# Supplementary Note: Mutants of a Helical Minibinder Against a MerR-Type DNA-Binding Domain Protein

## Sequences and binding site

The target was a transcription regulator MerR DNA binding domain-containing protein from Nonomuraea diastatica; the sequence used may be one domain of it. The binder was a 67-residue minibinder. All structures and binding outcomes described here were computed by a structure prediction model; none was measured.

Target sequence: MCVEWLHLCVNLRASGMPLPAIRQYAHLIRQGAGNEEDLLALLRRHRGEVTTQIEQPTENLDPINHRIAHYADQLARATTGPIRCAPAATDA

Starting binder sequence: SLSKEEKEERVEWILKKVMEFIRRNGTEDPEEILFVILDILEEEDNEDEEEIFDEVLRKLIEIFKNR

A model of the two together, with the target as the first chain:
């Protein structure tokens, strides 16, 4: 219980639980037994927020990947695209 | 918006208070330690409280692991 509960708080913070929510969690615990419904609701809300955080970066990968492909293609065309032979070869 | 030095001083101050609490009460109950930290942070309304909270927790875990 000693260090493991502190690790829970660190994990909640690392996964994005804002300090006001940590305070709410602490207040419910301070009130003693009988707040399990509220504690569960608080953690379920945070789970939903974390799930959204995971889904949002995953959804953002598609536009990022499209932009990477776009610039990679532009770079490839600048170096290996249409014939860019010796300067005299194409103007004649 | 505290300087890096001010943040470090605040973290060390809070750690000192937590260790005093532990010594006085003979307890390392993490929930009670959390209450102490949060009560101290509520006394000051600053934008850096989350960073200070995180650093205090990290250092407490380090202290308890070395025991």
């Amino acid at each position: 219980m000693c260090v493991e509960w502190l690790h829970l708080c660190v994990n909640l913070r690392a996964s994005g639980m804002p300090l006001p929510a940590i305070r709410q969690y602490a207040h419910l615990i301070r009130q003693g037994a009988g707040n399990e419904e509220d504690l569960l609701a608080l953690l379920r809300r945070h789970r939903g927020e974390v799930t959204t955080q995971i889904e949002q970066p995953t959804e953002n990968l598609d536009p990022i990947n499209h932009r990477i492909a776009h610039y990679a293609d532009q770079l490839a065309r600048a170096t290996t695209g249409p014939i860019r032979c010796a300067p005299a070869a194409t103007d004649a | 918006s505290l300087s890096k030095e001010e943040k470090e001083e605040r973290v060390e101050w809070i750690l000192k208070k937590v260790m005093e609490f532990i010594r006085r009460n003979g307890t390392e109950d993490p929930e009670e330690i959390l209450f102490v930290i949060l009560d101290i942070l509520e006394e000051e309304d600053n934008e850096d409280e989350e960073e200070i909270f995180d650093e205090v927790l990290r250092k407490l875990i380090e202290i308890f692991k070395n025991r």

The site on the target was mostly helical. One part was largely apolar, with Trp5, Leu6, Cys9 and Val10 alongside Val3 and His7. Another combined Leu19, Ile22 and Ala26 with the basic residues Arg13, Arg23 and Arg30. The binder met this surface with its second and third helices. In helix 2, Leu34, Phe35 and Leu38 supplied apolar side chains, and Asp39 paired with the target's Arg30. In helix 3, Phe53, Leu57, Ile61 and Phe64 formed an apolar stripe, while Glu49, Glu50 and Asp54 faced target arginines. Each mutant below was compared with the reference, the best design at that point, which was initially the starting binder.

## L34Y

With L34Y, the binder was expected to bind less tightly, and the reference was unchanged. Leu34, in helix 2, had rested against Trp5 and Cys9 of the target. No well-defined placement was predicted for the mutant, so the contacts of Tyr34 could not be compared with those of leucine. A plausible reason is that the larger, partly polar tyrosine suited this apolar spot poorly.

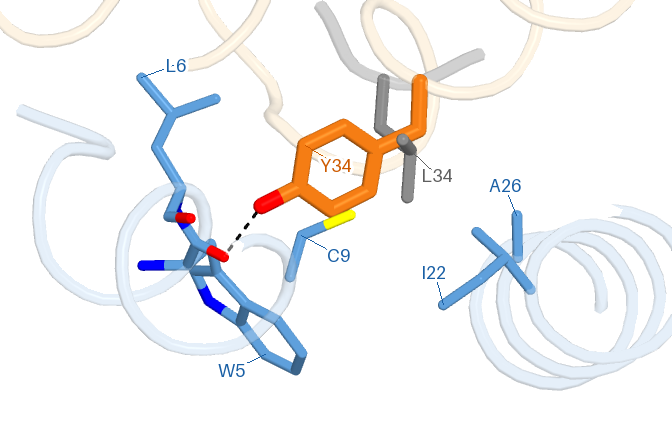
Close-up of L34Y with target residues Trp5, Leu6, Cys9, Ile22 and Ala26; the old side chain is gray, the new one orange and the target's residues blue. Here and below, any dashes link polar atoms that lie close in one sampled model; only those that persist from model to model count as bonds in the text.

## L41Q

Tagged L41Q, the binder was predicted to bind the target as before, and the mutation was not carried forward. Leu41 lay near the end of helix 2, where it made only marginal contact with the target's Leu19 and Arg23. Gln41 was equally peripheral. Around it, the backbone of Leu38 gained a hydrogen bond to Arg23, Glu43 came to lie against Arg23, and Asp45 reached Pro20. Glu49, in turn, lost its salt bridge with Arg23 and its contact with Leu19. The neutral result probably reflected how little residue 41 contributed in either form.

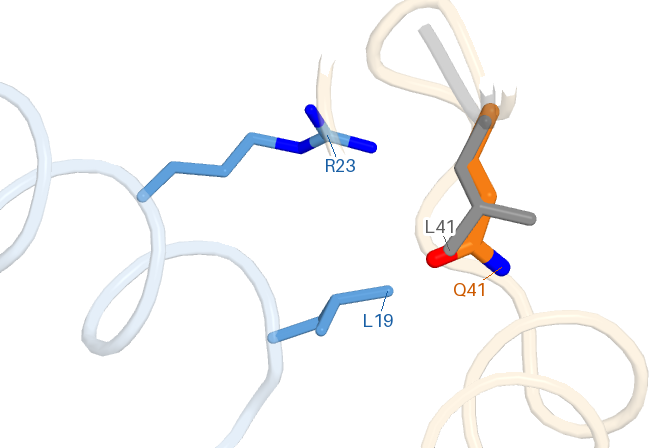
Close-up of L41Q with target residues Leu19 and Arg23.

## E50Q

E50Q was scored against the reference, with a predicted verdict of neutral; Glu50 was retained. In helix 3, Glu50 had formed a salt bridge with the target's Arg13, and its side chain had hydrogen-bonded to the backbone of Leu19. Gln50 still lay against both residues and hydrogen-bonded to Arg13, but without a negative charge it could not form the salt bridge. The retained packing and polar contact may have offset that loss. Elsewhere, the Leu38 backbone gained a hydrogen bond to Arg23, whereas Glu49 lost its contacts with Leu19 and Arg23.

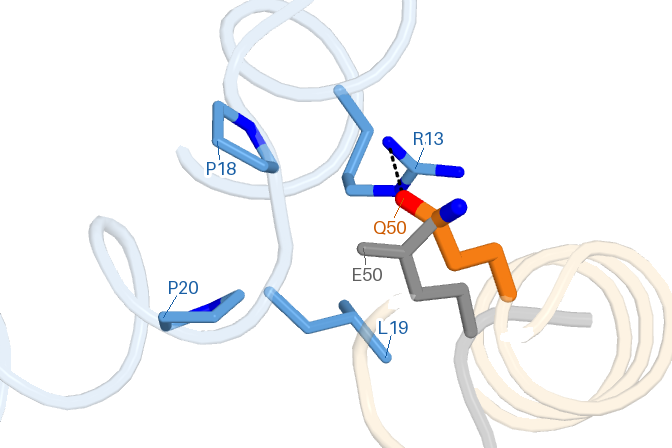
Close-up of E50Q with target residues Arg13, Pro18, Leu19 and Pro20.

## L38A

As a variant of the reference, L38A was predicted to be a weaker binder of the target, and it was set aside. Leu38, in the middle of the helix 2 face, had packed against the target's Leu19, Ile22 and Arg23. Ala38 kept only the contact with Arg23. The short alanine side chain probably left too little apolar surface to cover Leu19 and Ile22. The hydrogen bond from Glu50 to the backbone of Leu19 was also lost.

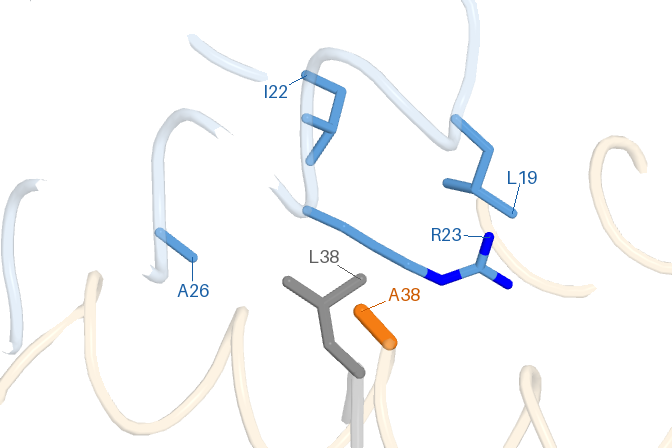
Close-up of L38A with target residues Leu19, Ile22, Arg23 and Ala26.

## L38Y

Swapping in L38Y was predicted to leave the binder a weaker binder of the target, so Leu38 remained in the reference. Tyr38 still touched Leu19 and Arg23 and added a hydrogen bond to the backbone of Leu19, but it lost Ile22. Changes extended along the helix: Asp29 gained a salt bridge with Arg30 and Glu31 a hydrogen bond to His27, while Pro30 lost Cys2 and Glu31 lost Trp5 and Ile29. The new polar contacts apparently did not make up for the lost packing, perhaps because tyrosine was too bulky here. Alanine had been too small at the same position, which suggests that side-chain size mattered.

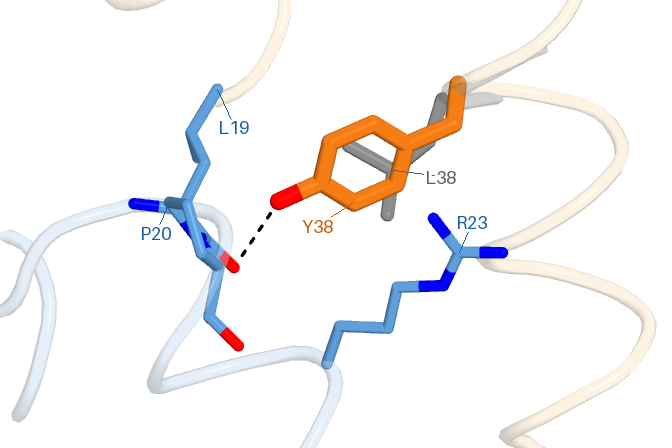
Close-up of L38Y, with the old binder laid onto the new pose, and target residues Leu19, Pro20 and Arg23.

## F35Q

With F35Q, the binder was expected to bind just as tightly, and the reference stayed as it was. Phe35, in helix 2, had packed against the target's Ala26, Ile29 and Arg30. Gln35 gave up those contacts and formed a hydrogen bond to Arg23. Asp39 also gained a salt bridge with Arg23, while Glu49 lost its own. Leu34 no longer touched Cys9, and the hydrogen bond from Glu50 to the Leu19 backbone disappeared. The polar gains may have roughly balanced the lost apolar packing.

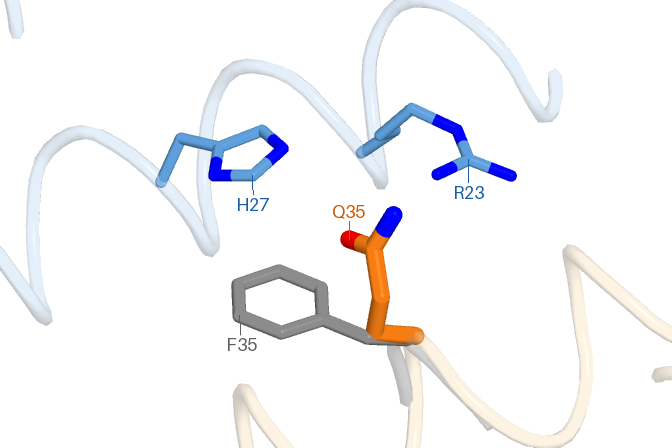
Close-up of F35Q, with the old binder laid onto the new pose, and target residues Arg23 and His27.

## D54Y

Tagged D54Y, the binder was predicted to bind the target as before; Asp54 was kept. Asp54, in helix 3, had paired with the target's Arg13 through a salt bridge. Tyr54 lost that charge pairing but spread over Val10, Arg13 and Ala14, so broader packing may have compensated. Phe35 also gained contact with His27, and Asp39 formed a salt bridge with Arg23. Against these, Glu49 lost its salt bridge with Arg23 and Glu50 its hydrogen bond to the Leu19 backbone.

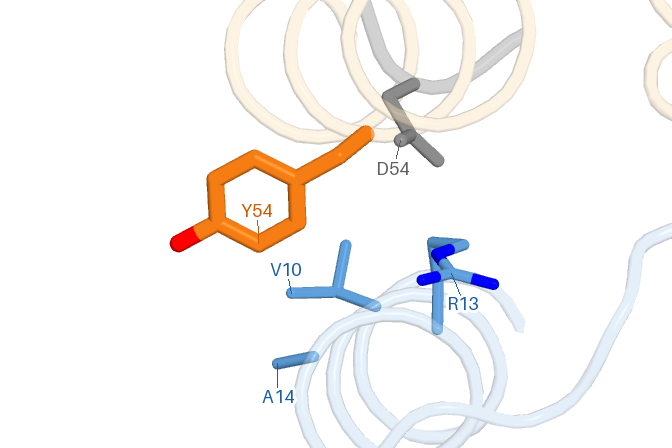
Close-up of D54Y with target residues Val10, Arg13 and Ala14.

## L57F

L57F was scored next, and the predicted verdict was neutral, leaving the reference unaltered. Leu57 sat within the apolar stripe of helix 3, against the target's Cys9 and Val10. Phe57 kept both contacts and extended to Leu6, as expected of a larger apolar side chain. Phe64, farther along the helix, lost its contact with Val3. The gain at one end of the stripe may have been cancelled by the loss at the other.

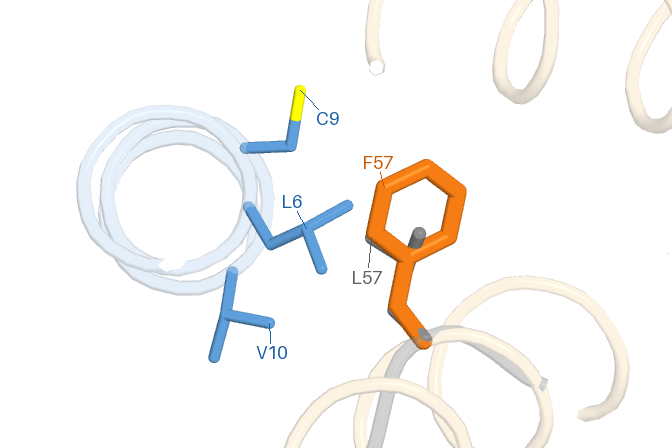
Close-up of L57F with target residues Leu6, Cys9 and Val10.

## F35L

As a variant of the reference, F35L was predicted to be a far stronger binder of the target, and it became the new reference. Phe35 had packed against Ala26, Ile29 and Arg30. Leu35 held on to Ala26 and Arg30, gave up Ile29, and reached Arg23 and His27. Nearby, Glu28 gained Met1, and Glu31 exchanged Trp5 for Ala26 and Arg30. Pro30 lost Cys2, and Glu49 lost its salt bridge with Arg23. A smaller side chain that was still apolar probably fitted this surface better than phenylalanine; glutamine, which lacked that apolar character, had brought no gain. The contact changes alone do not explain why the predicted improvement was so large.

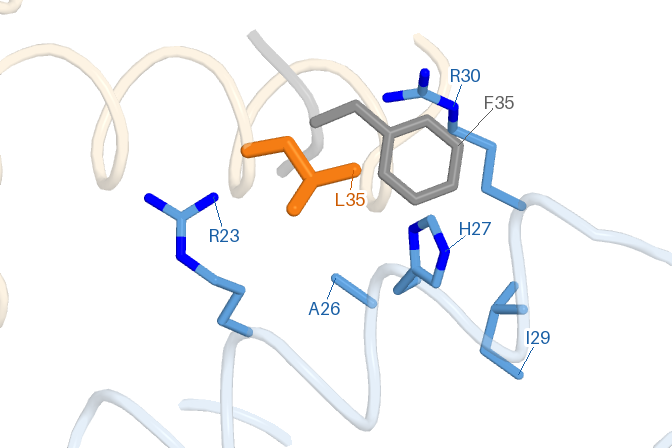
Close-up of F35L with target residues Arg23, Ala26, His27, Ile29 and Arg30.

## L34H

Swapping in L34H was predicted to leave the binder a weaker binder of the target, and the reference kept Leu34. His34 touched the same two target residues as leucine had, Trp5 and Cys9, while the neighboring Pro30 lost Leu6. With its direct contacts preserved, the likeliest cause was the polarity of histidine in an apolar setting. Tyrosine, also more polar than leucine, had fared poorly here as well.

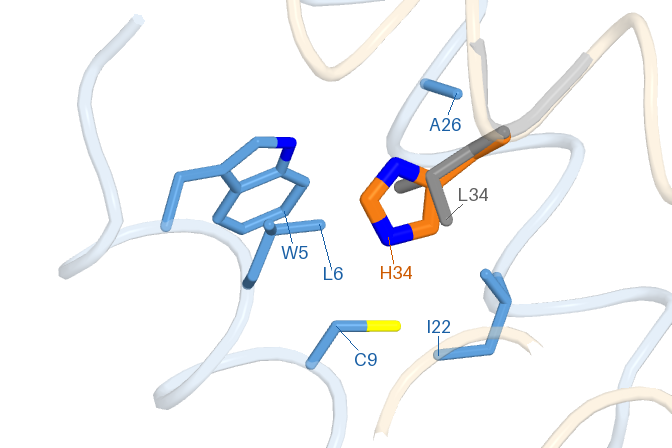
Close-up of L34H with target residues Trp5, Leu6, Cys9, Ile22 and Ala26.

## E31G

With E31G, the binder was expected to bind more tightly, and the mutation was carried forward alongside F35L. Glu31, near the start of helix 2, had lain against the target's Ala26, Ile29 and Arg30. Gly31, with no side chain beyond hydrogen, made only marginal contact with them. Its neighbors shifted: the Asp29 side chain gained a hydrogen bond to the backbone of Gln31, Pro30 reached Ile29, and Leu34 exchanged Trp5 for Tyr25. Leu35 lost Arg23 and Arg30. Removing a bulky charged side chain may have let the surrounding residues settle more favorably, though the mixed contact changes do not prove it.

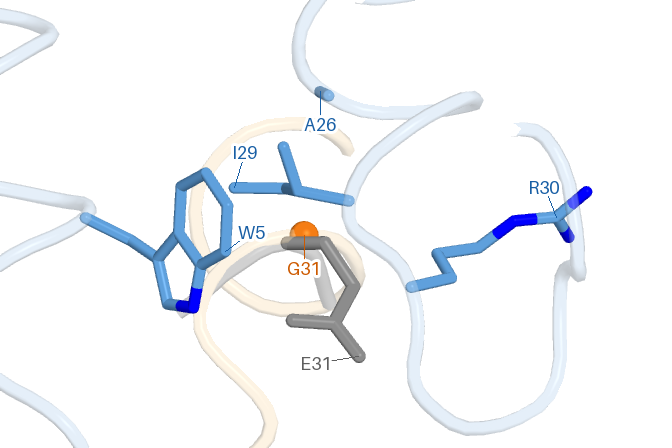
Close-up of E31G with target residues Trp5, Ala26, Ile29 and Arg30.

## F64L

Tagged F64L, the binder was predicted to bind the target as before, and Phe64 was retained. Near the end of helix 3, Phe64 had packed against the target's Met1 and Leu6. Leu64 packed against Val3 instead. Lys65 also gained Val3, and Pro30 exchanged Met1 for Cys2. Both side chains were apolar and found apolar partners, which may be why the change made little difference.

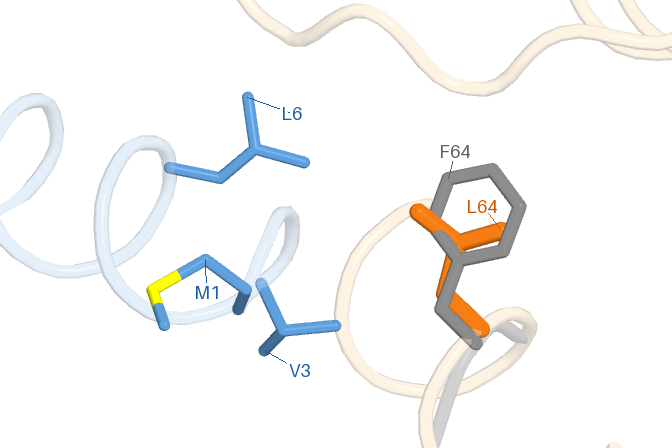
Close-up of F64L with target residues Met1, Val3 and Leu6.

## K65E

K65E was scored with a predicted verdict of neutral, and the reference kept Lys65. That lysine, near the binder's C-terminus, had made no lasting contact with the target. Glu65 packed against Val3 and hydrogen-bonded to His7. These additions brought no predicted benefit, possibly because they lay at the edge of the interface.

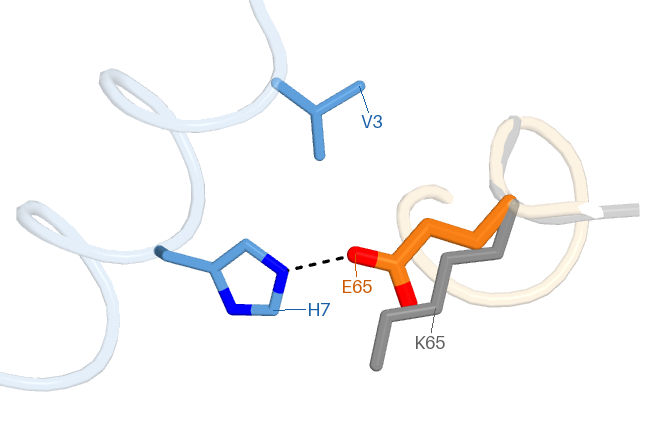
Close-up of K65E with target residues Val3 and His7.

## E50D

As a variant of the reference, E50D was predicted to be an equally effective binder of the target, and it was not adopted. In this reference, Glu50 packed against Arg13 and Leu19. The shorter Asp50 lost that packing but formed a salt bridge with Arg13, a possible compensation. Pro30 also lost Met1. Like E50Q, this mutation kept a polar side chain able to engage Arg13.

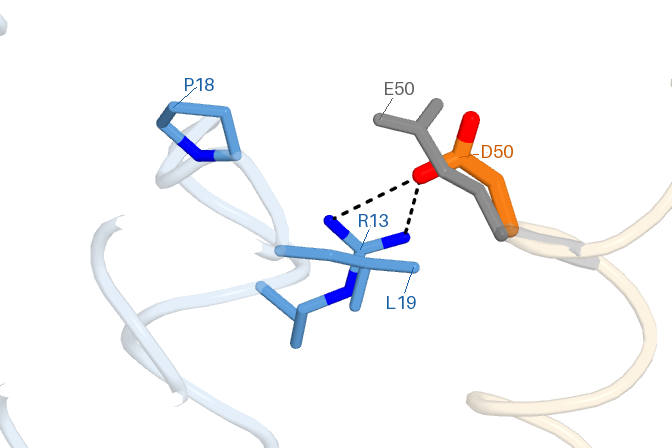
Close-up of E50D with target residues Arg13, Pro18 and Leu19.

## D29N

Swapping in D29N was predicted to leave the binder an equally good binder of the target, so Asp29 stayed. In the loop before helix 2, Asp29 had packed against Arg30 while its side chain hydrogen-bonded to the backbone of Gln31. Asn29 still packed against Arg30, but its hydrogen bond moved to that residue's backbone. Leu35 regained contact with Arg30. Asparagine lacks aspartate's charge but can still hydrogen-bond, which may account for the similar outcome.

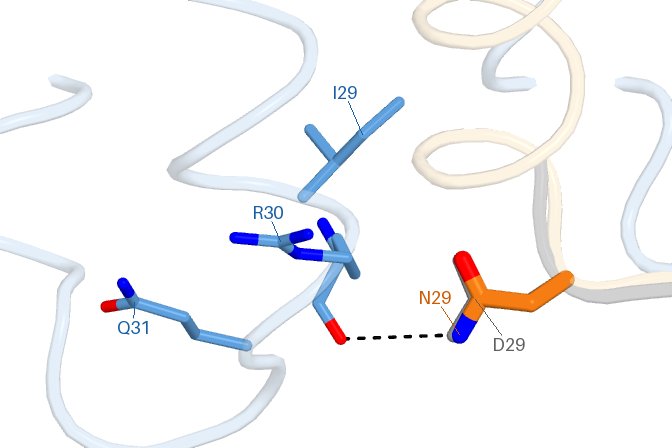
Close-up of D29N with target residues Ile29, Arg30 and Gln31.

## K65R

With K65R, the binder was expected to bind just as tightly, and the reference was again unchanged. Lys65 had no lasting target contact, and Arg65 only grazed His7. The mutation preserved the positive charge and added almost nothing to the interface, in line with a neutral prediction.

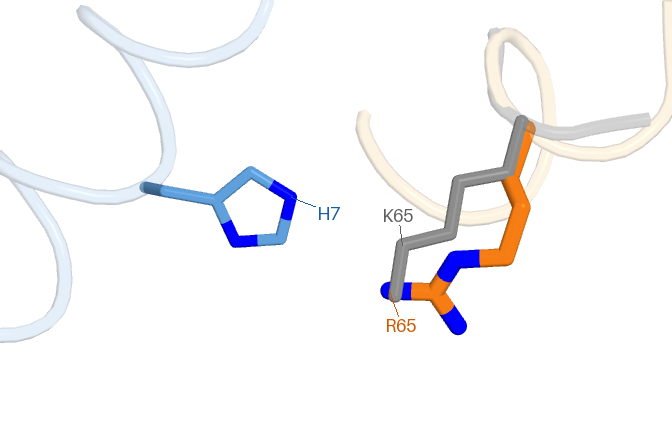
Close-up of K65R with target residue His7.

## E32D

Tagged E32D, the binder was predicted to bind the target as before, and Glu32 was kept. Glu32, in helix 2, had packed against the target's Arg30. Asp32 formed a salt bridge with the same arginine. Both acidic side chains suited a basic partner, and the shorter one offered no predicted advantage.

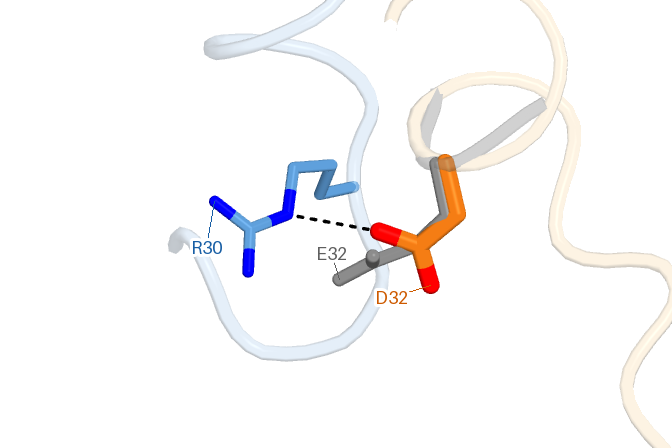
Close-up of E32D with target residue Arg30.

## Final design

The best design overall was the reference carrying F35L and E31G. It was predicted to bind far more strongly than the starting binder.

Final binder sequence: SLSKEEKEERVEWILKKVMEFIRRNGTEDPGEILLVILDILEEEDNEDEEEIFDEVLRKLIEIFKNR

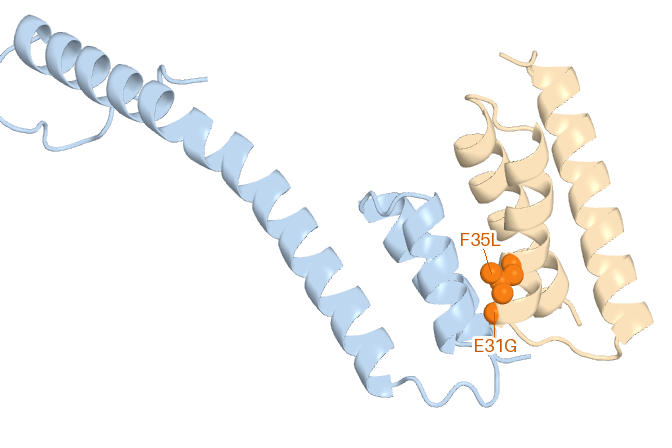
The whole final complex, with the target in pale blue, the binder in pale orange and the side chains that differ from the start shown as orange spheres.

## What this target wants from a binder

The predictions favored an apolar core on helix 2, with leucine at positions 34, 35 and 38. Position 34 faced an apolar part of the target, and both polar aromatic replacements, tyrosine and histidine, were predicted to weaken binding. Position 38 appeared to need a side chain of intermediate size, since alanine and tyrosine both scored worse. At position 35, leucine was strongly favored over phenylalanine, while glutamine merely matched phenylalanine. Glycine was preferred to glutamate at position 31, although no other residue was tried there.

On helix 3, Phe53, Leu57, Ile61 and Phe64 continued the apolar surface. Larger or smaller apolar side chains were tolerated at positions 57 and 64, respectively; positions 53 and 61 were not varied. Acidic residues suited the target's arginines, but no single one tested proved essential: changes at positions 29, 32, 50 and 54 were all predicted to be neutral. Positions 41 and 65, at the margins, offered little leverage.

For this target, the predictions therefore advise against polar aromatics at position 34 and against either shrinking or enlarging Leu38. They also caution against counting new contacts as gains in themselves, because several mutants acquired hydrogen bonds or salt bridges without any predicted improvement.